# Editing a minibinder against Cas2

An arginine projected from a strand of the bacterial CRISPR-associated endoribonuclease Cas2, offering a positive charge, hydrogen-bond donors and a long stem to pack against. Together with a nearby helix and a tyrosine-bearing loop, it formed the site for a 92-residue minibinder.

Target sequence: MLIISYDIANDKIRTKFSKFLTKYGRRIQYSVYEIQNSDRLLSVIQAEIEGTFEPQFSPADTVLIVPISLADEKKIIKYGYGANDDLDFLFIE

Starting binder sequence: SIAEEIERELRRRLGPEADVDVIEDFGQIIIFIELDNVAMEYIILGPNNIVSPPSRSKEFIEEKEEIAKAVYEVLRKVGYKVKLVGASIEAV

Predicted starting complex, target first:
Amino acid sequence: MLIISYDIANDKIRTKFSKFLTKYGRRIQYSVYEIQNSDRLLSVIQAEIEGTFEPQFSPADTVLIVPISLADEKKIIKYGYGANDDLDFLFIE
Amino acid sequence: SIAEEIERELRRRLGPEADVDVIEDFGQIIIFIELDNVAMEYIILGPNNIVSPPSRSKEFIEEKEEIAKAVYEVLRKVGYKVKLVGASIEAV
């Protein structure tokens, strides 16, 4: 899987980026998406980031793309979200 | 679908200038609203759970609260049990 985490200050840019990611995967935290690990999808996502979003970033904005192997997916450790019981399921299952 | 009804009602209340997208996937409904200087998101998780990510900007608070009121009214109309807290919506 690909984990995409972003920290984008501008509300409009962040919302457009979040909406863009919904085309390719599911939201697992407020600013974290889980996406199928595919070289084609990664290339599409990188092209859109570089062409559309990165030129609009403020100096502190970041996007991280973390590839995780199938073996390491089973090792992911999750803890509850303290504000709401149902938010614990945003992570996974 | 409930997501289509939410989107239709929000577009009617906020007008044609509002960019409203309601996405239903993975047991989630995500409401995206952009209007002029404001962008807001609301996430419906399961039957009685609604959250909004914190805004990083405190600008345009009155406009945000007006959008939140429209979202609140639509969610109540379609059957969610919610309360409005400023620009946030919480499950009751």

All structures and effects on binding described here were computed predictions, not measurements. Each step edited the template, meaning the best design so far, and was judged against it.

## Step 1

Serine in place of the binder's Asp25 was predicted to improve binding. The aspartate, on the first strand, had no stable partner, whereas serine hydrogen-bonded to the backbone of target Thr22. A hydroxyl can donate to a backbone carbonyl, which a carboxylate cannot. Binder Phe26 and Gln28 also gained packing, while Glu34 lost some. The edit entered the template.

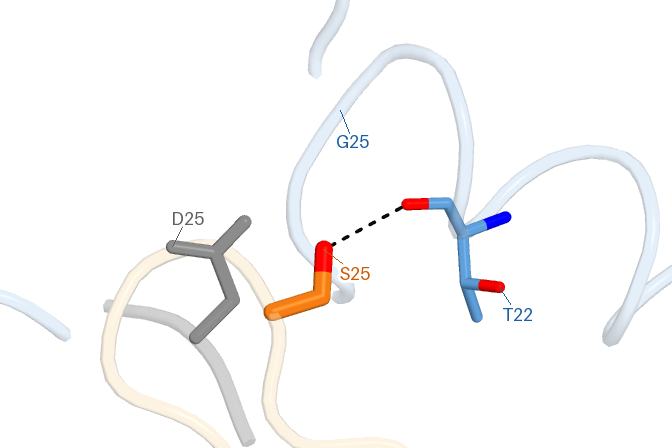
Serine (orange) in place of Asp25 (gray), with target Thr22 and Gly25 (blue). Only one of the repeated predictions is pictured each time, with dashes for its possible hydrogen bonds; the text follows the consensus of the predictions, so the two can differ.

## Step 2

The variant with alanine in place of Ser52 was expected to bind the target about equally well. This loop serine had only grazed target Tyr30. Alanine packed against it and the binder shifted, but the added contact brought no evident benefit. The template kept serine.

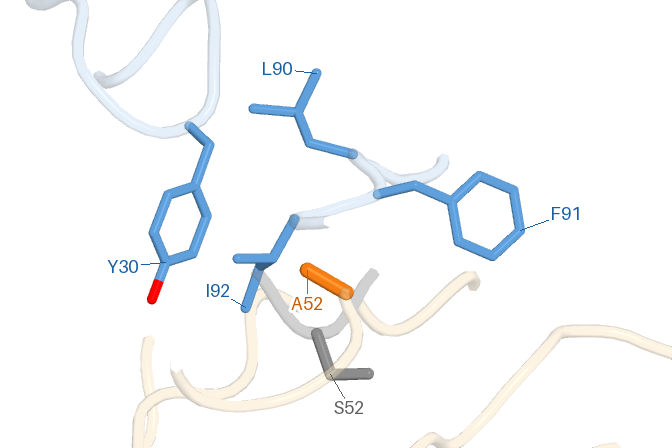
Alanine in place of Ser52, with target Tyr30, Leu90, Phe91 and Ile92.

## Step 3

The predicted verdict on aspartate in place of the binder's Glu41 was worse binding. From the third strand, glutamate had hydrogen-bonded to target Thr15 and Ser18 and formed a salt bridge with Arg27. Aspartate kept the bridge and engaged target Tyr30, but lost both bonds to the helix, presumably through shorter reach. Glutamate stayed.

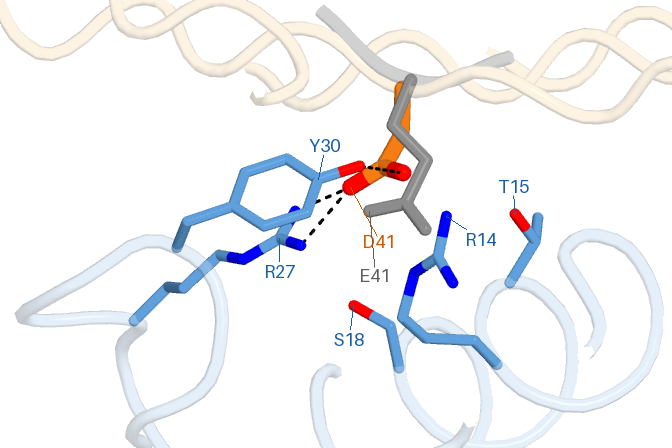
Aspartate in place of Glu41, with target Thr15, Ser18, Arg27 and Tyr30.

## Step 4

With glutamine in place of Ile23 and glutamate in place of Phe26, the binder's predicted affinity was greatly diminished. Isoleucine had brushed target Lys19 and Thr22, and the phenylalanine had rested against Tyr24, Gly25 and Arg26. The variant could not be placed reliably, so its contacts offered no explanation. Both edits were dropped.

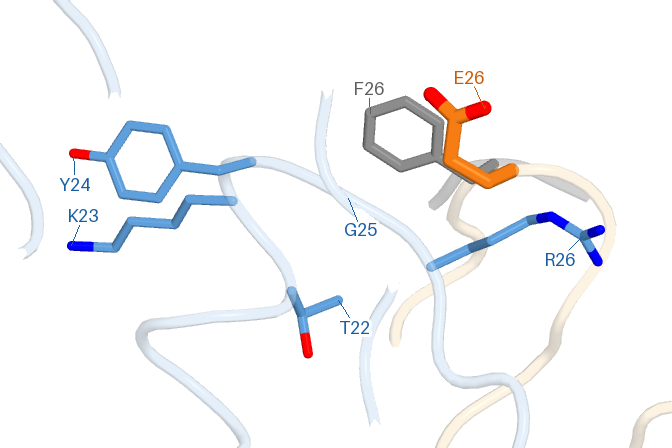
Glutamate in place of Phe26, with target Tyr24, Gly25 and Arg26.

## Step 5

Leucine in place of the binder's Phe26 was modelled, and it appeared to impair binding. Leucine held target Arg26 but not Tyr24 or Gly25, and binder Phe32 lost target Thr22. A broad ring seemed to cover this stretch better than a branched chain. The loop kept its phenylalanine.

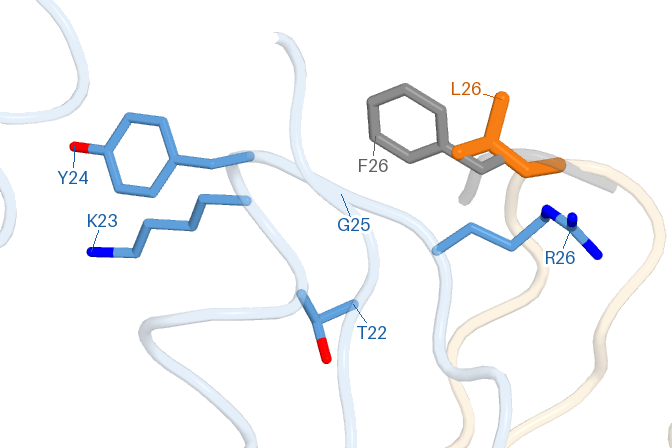
Leucine in place of Phe26, with target Tyr24, Gly25 and Arg26.

## Step 6

Incorporating histidine in place of Glu41 and phenylalanine in place of Leu45 was predicted to reduce affinity sharply. No dependable arrangement of the complex emerged. Histidine removed the charge that had paired with target Arg27, while phenylalanine added bulk where leucine had skimmed target Phe89. Either could have contributed, and neither was kept.

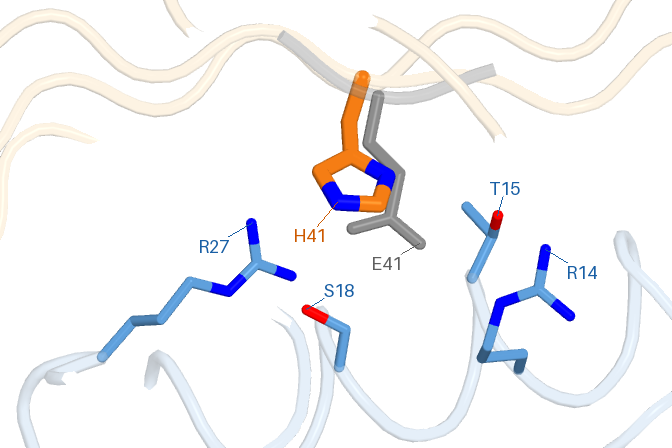
Histidine in place of Glu41, with target Thr15, Ser18 and Arg27.

## Step 7

Arginine in place of Glu41, together with glycine in place of Lys64, was expected to impair binding. The binder shifted, and its new arginine hydrogen-bonded to target Tyr6, Ser18 and Tyr30. However, the salt bridges from Glu41 to target Arg27 and from Lys64 to target Asp11 vanished, as did the bond made by binder Ser25. These losses plausibly outweighed the gains, and the template stood.

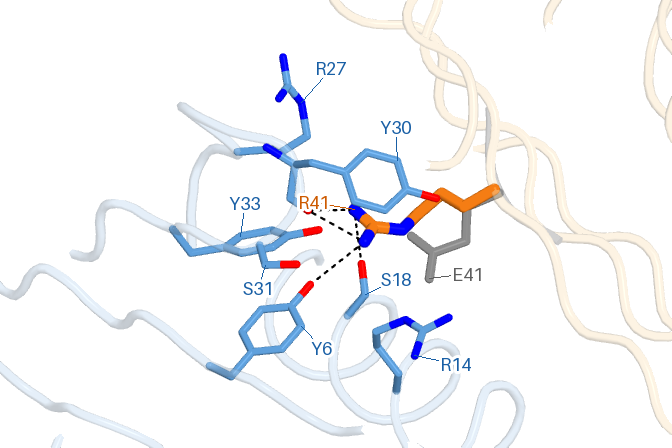
Arginine in place of Glu41, with target Tyr6, Ser18, Arg27 and Tyr30.

## Step 8

The variant with valine in place of Glu34 and tyrosine in place of Ile43 was predicted to bind worse. On adjacent strands, valine packed against target Lys12, and tyrosine against target Arg27 and Tyr30. Binder Ile30 lost its contact with Arg27, which might reflect crowding, though neither edit was tested alone. Both were set aside.

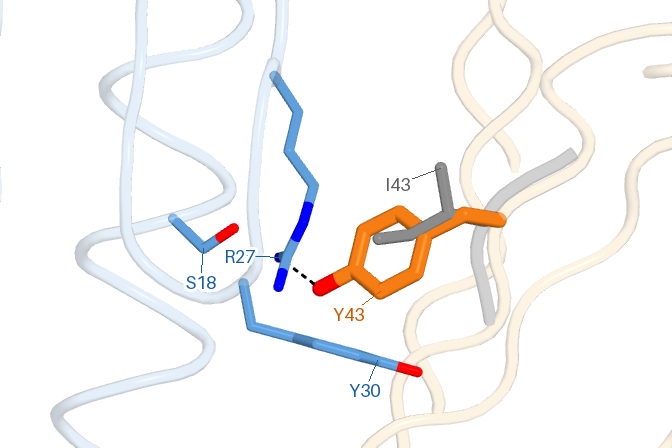
Tyrosine in place of Ile43, with target Ser18, Arg27 and Tyr30.

## Step 9

For alanine in place of Ile43 and arginine in place of Asn49, the computed verdict was improved binding. Alanine largely withdrew from target Arg27, the binder shifted, and its Leu45 settled against target Arg27 and Ile28. On the fourth strand, where asparagine had made only glancing contact, arginine bonded to the backbone of target Ile28 and lay against Tyr81. Extra room, longer reach or both may have helped. The pair joined the template.

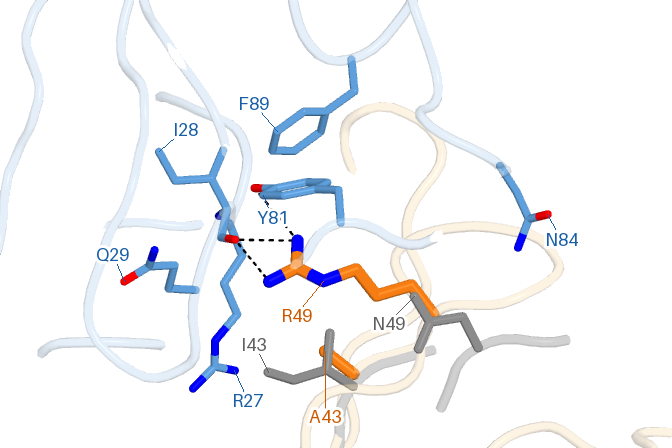
Arginine in place of Asn49 and alanine in place of Ile43, with target Arg27, Ile28 and Tyr81.

## Step 10

With glutamine in place of the binder's Ile23, predicted binding was diminished. Isoleucine had packed against target Lys19, whereas glutamine scarcely reached Thr22, and binder Phe32 lost that threonine too. The lysine's hydrocarbon stem apparently suited a nonpolar neighbour. Isoleucine remained.

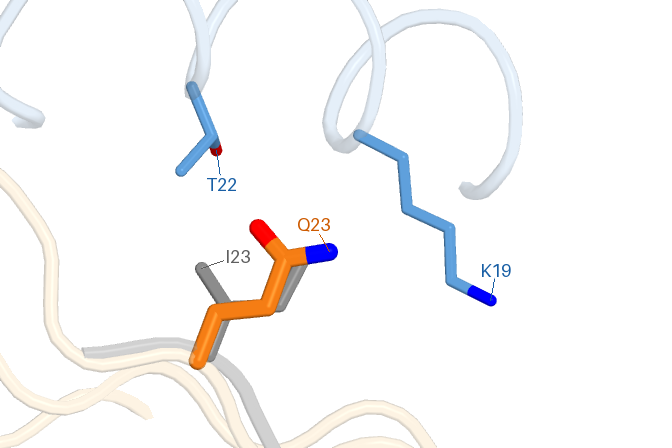
Glutamine in place of Ile23, with target Lys19 and Thr22.

## Step 11

Glutamate in place of Phe26 and aspartate in place of Glu41 were modelled together, and appeared to impair binding. The new glutamate retained only target Arg26. Aspartate still engaged target Thr15, Arg27 and Tyr30 but missed Ser18. Binder Ile23, Ser25 and Phe32 also lost contacts, suggesting a looser fit along the target's helix. The template was unchanged.

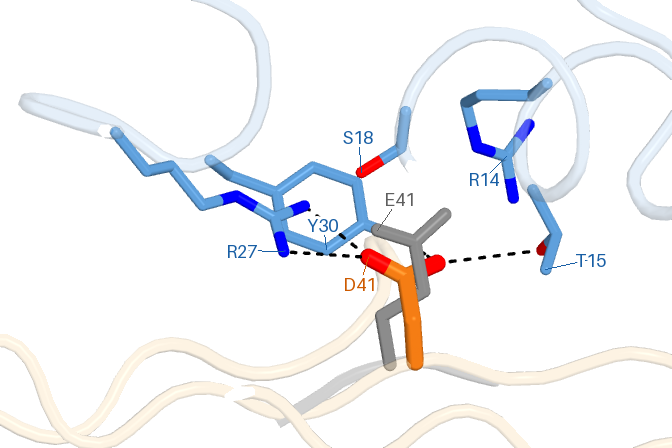
Aspartate in place of Glu41, with target Thr15, Ser18, Arg27 and Tyr30.

## Step 12

Incorporating glutamate in place of the binder's Ile23 was predicted to reduce affinity. Glutamate hydrogen-bonded to target Thr22 but gave up the packing on Lys19, and formed no salt bridge with it. As with glutamine, polarity seemed a poor exchange for nonpolar contact. The edit was discarded.

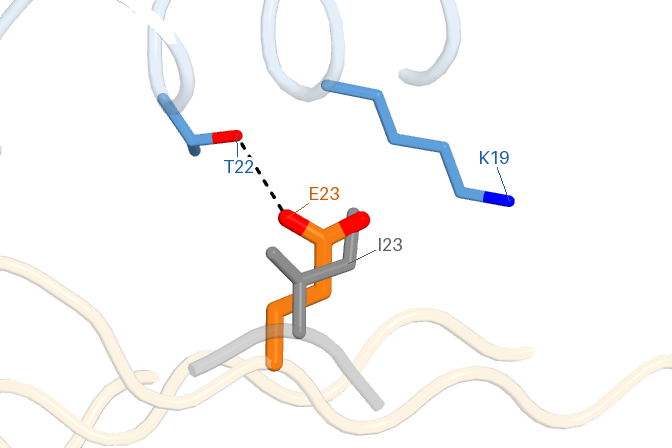
Glutamate in place of Ile23, with target Lys19 and Thr22.

## Step 13

Asparagine in place of Ala39, with leucine in place of Glu41, was predicted to impair binding severely. Alanine had sat against target Asp11 and Lys12, where a larger residue might fit badly, and leucine could not reproduce glutamate's polar bonds. The binder's position was too uncertain to check either idea. Neither edit went forward.

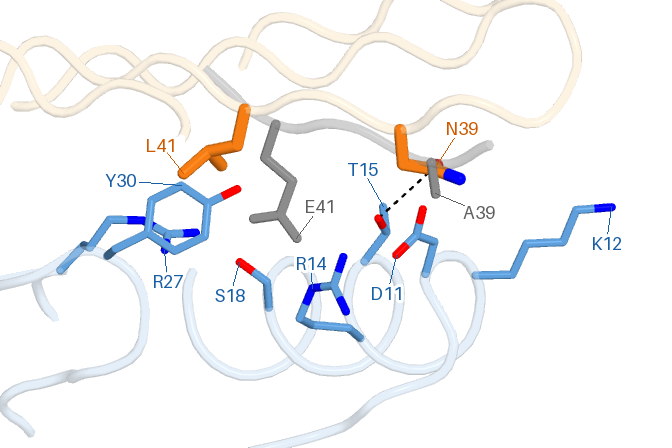
Leucine in place of Glu41 and asparagine in place of Ala39, with target Asp11, Lys12 and Arg27.

## Step 14

The variant with methionine in place of Glu41 was expected to bind far worse. It yielded no trustworthy complex, and here a single edit was responsible. Methionine has length but no carboxylate, so reach alone seemed insufficient among target Thr15, Ser18 and Arg27. The template kept glutamate.

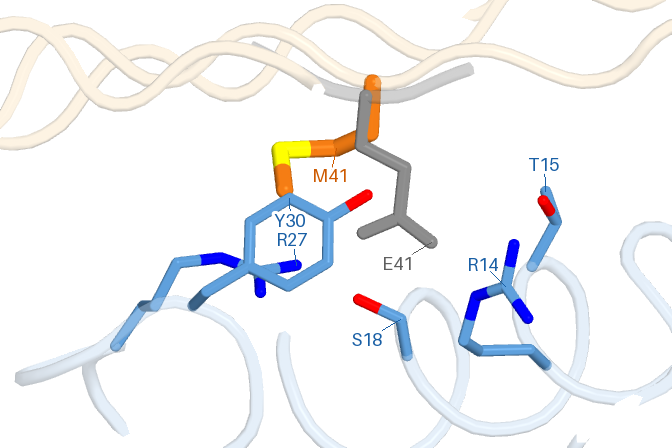
Methionine in place of Glu41, with target Thr15, Ser18 and Arg27.

## Step 15

The modelled verdict on asparagine in place of the binder's Ile30 was improved binding. From the second strand, isoleucine had simply leaned on target Arg27. Asparagine hydrogen-bonded to it and packed against target Thr22. An amide likely complemented the arginine's polar head better than hydrocarbon had. The edit entered the template.

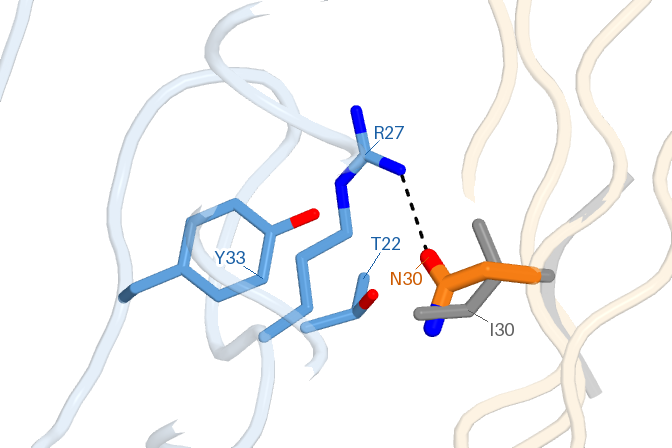
Asparagine in place of Ile30, with target Thr22, Arg27 and Tyr33.

## Step 16

With tyrosine in place of Phe32 and histidine in place of Tyr42, the binder's computed affinity was diminished. The new tyrosine added hydrogen bonds to target Ser18 and Arg27 but lost packing on Thr22, while histidine gave up a faint contact with Arg27. The contacts did not clearly explain the decline. Both edits were dropped.

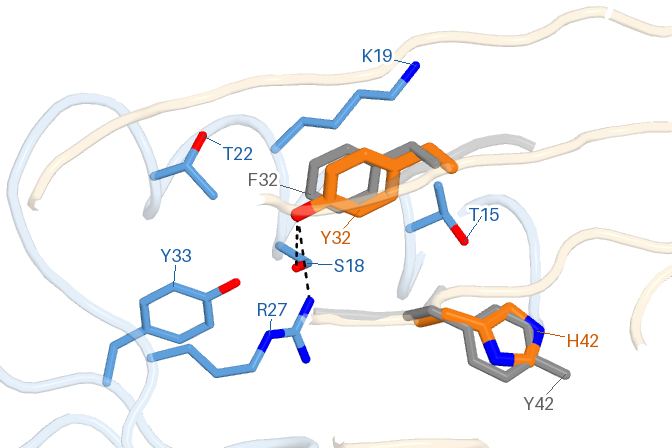
Tyrosine in place of Phe32 and histidine in place of Tyr42, with target Ser18, Thr22 and Arg27.

## Step 17

Arginine in place of Lys64 was modelled, and it appeared to leave binding about the same. From the binder's second helix, either residue formed a salt bridge with target Asp11, suggesting that charge mattered more than shape. Lysine stayed.

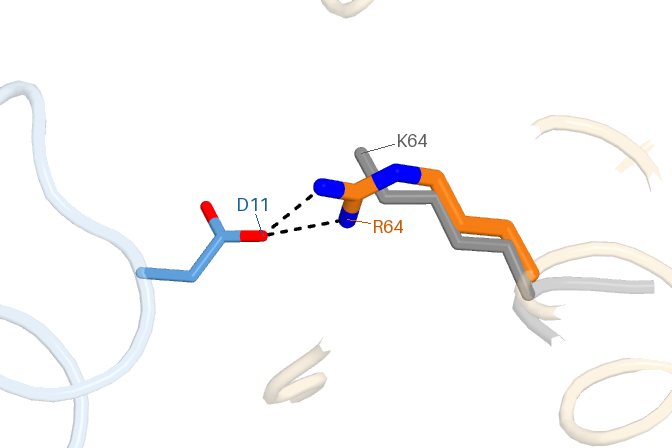
Arginine in place of Lys64, with target Asp11.

## Step 18

Incorporating aspartate in place of Ala43 and serine in place of Pro54 was predicted to reduce affinity greatly. Aspartate formed a salt bridge with target Arg27, but binder Asn30 lost its bond to that arginine, perhaps through competition. Serine abandoned the proline's packing on target Tyr30. Binder Glu41 and Leu45 also lost packing, and binder Arg56 paired with target Asp7 while approaching the like-charged Arg14. The two edits' effects could not be separated, and neither was kept.

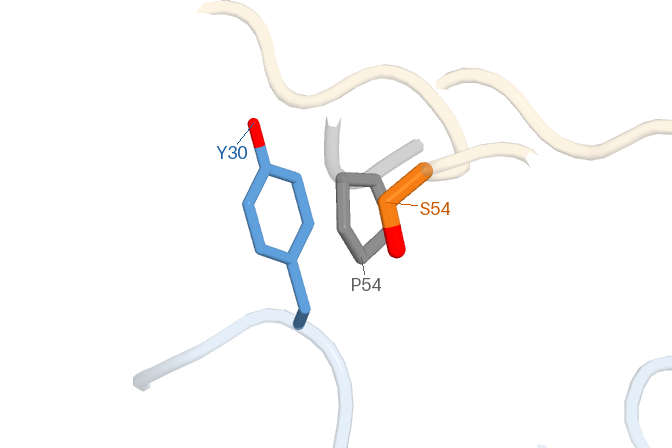
Serine in place of Pro54, with target Tyr30.

## The resulting design

The best design was the template from step 15, predicted to bind far better than the start. It carried serine in place of Asp25, asparagine in place of Ile30, alanine in place of Ile43 and arginine in place of Asn49.

Final binder sequence: SIAEEIERELRRRLGPEADVDVIESFGQINIFIELDNVAMEYAILGPNRIVSPPSRSKEFIEEKEEIAKAVYEVLRKVGYKVKLVGASIEAV

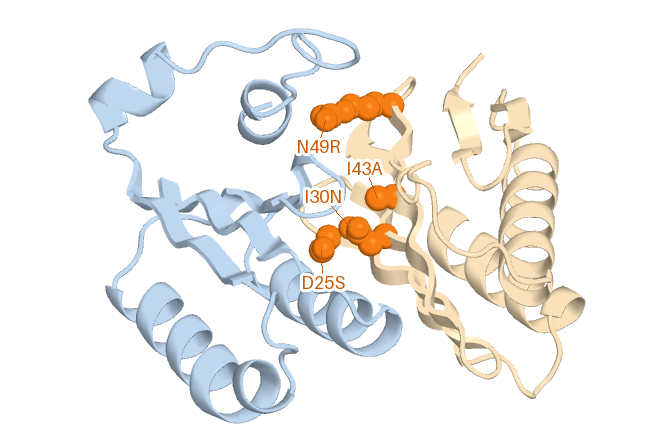
The whole final complex, with the target pale blue, the binder pale orange and side chains that differ from the start as orange spheres.

## What Cas2 wanted from a binder

The predictions favored well-placed polar partners around target Arg27. Foremost was glutamate at binder position 41, which linked that arginine to target Thr15 and Ser18, supported by asparagine at 30. Along the target's helix and adjoining loop, they favored nonpolar isoleucine at binder position 23, a small hydrogen-bond donor at 25 and an aromatic ring at 26. Small alanine at 43 and long arginine at 49 were favored as a pair, and either lysine or arginine served at 64. Binder Phe32, Ala39 and Pro54 supplied further packing, though each was changed only alongside another residue.

The predictions argued against shortening or neutralizing binder Glu41, making position 23 polar and removing the ring at 26. Less certainly, because only paired edits tested them, they disfavored a positive charge at 41 and a bulky ring or an acid at 43. A new hydrogen bond or salt bridge often failed to compensate for existing contacts lost with it.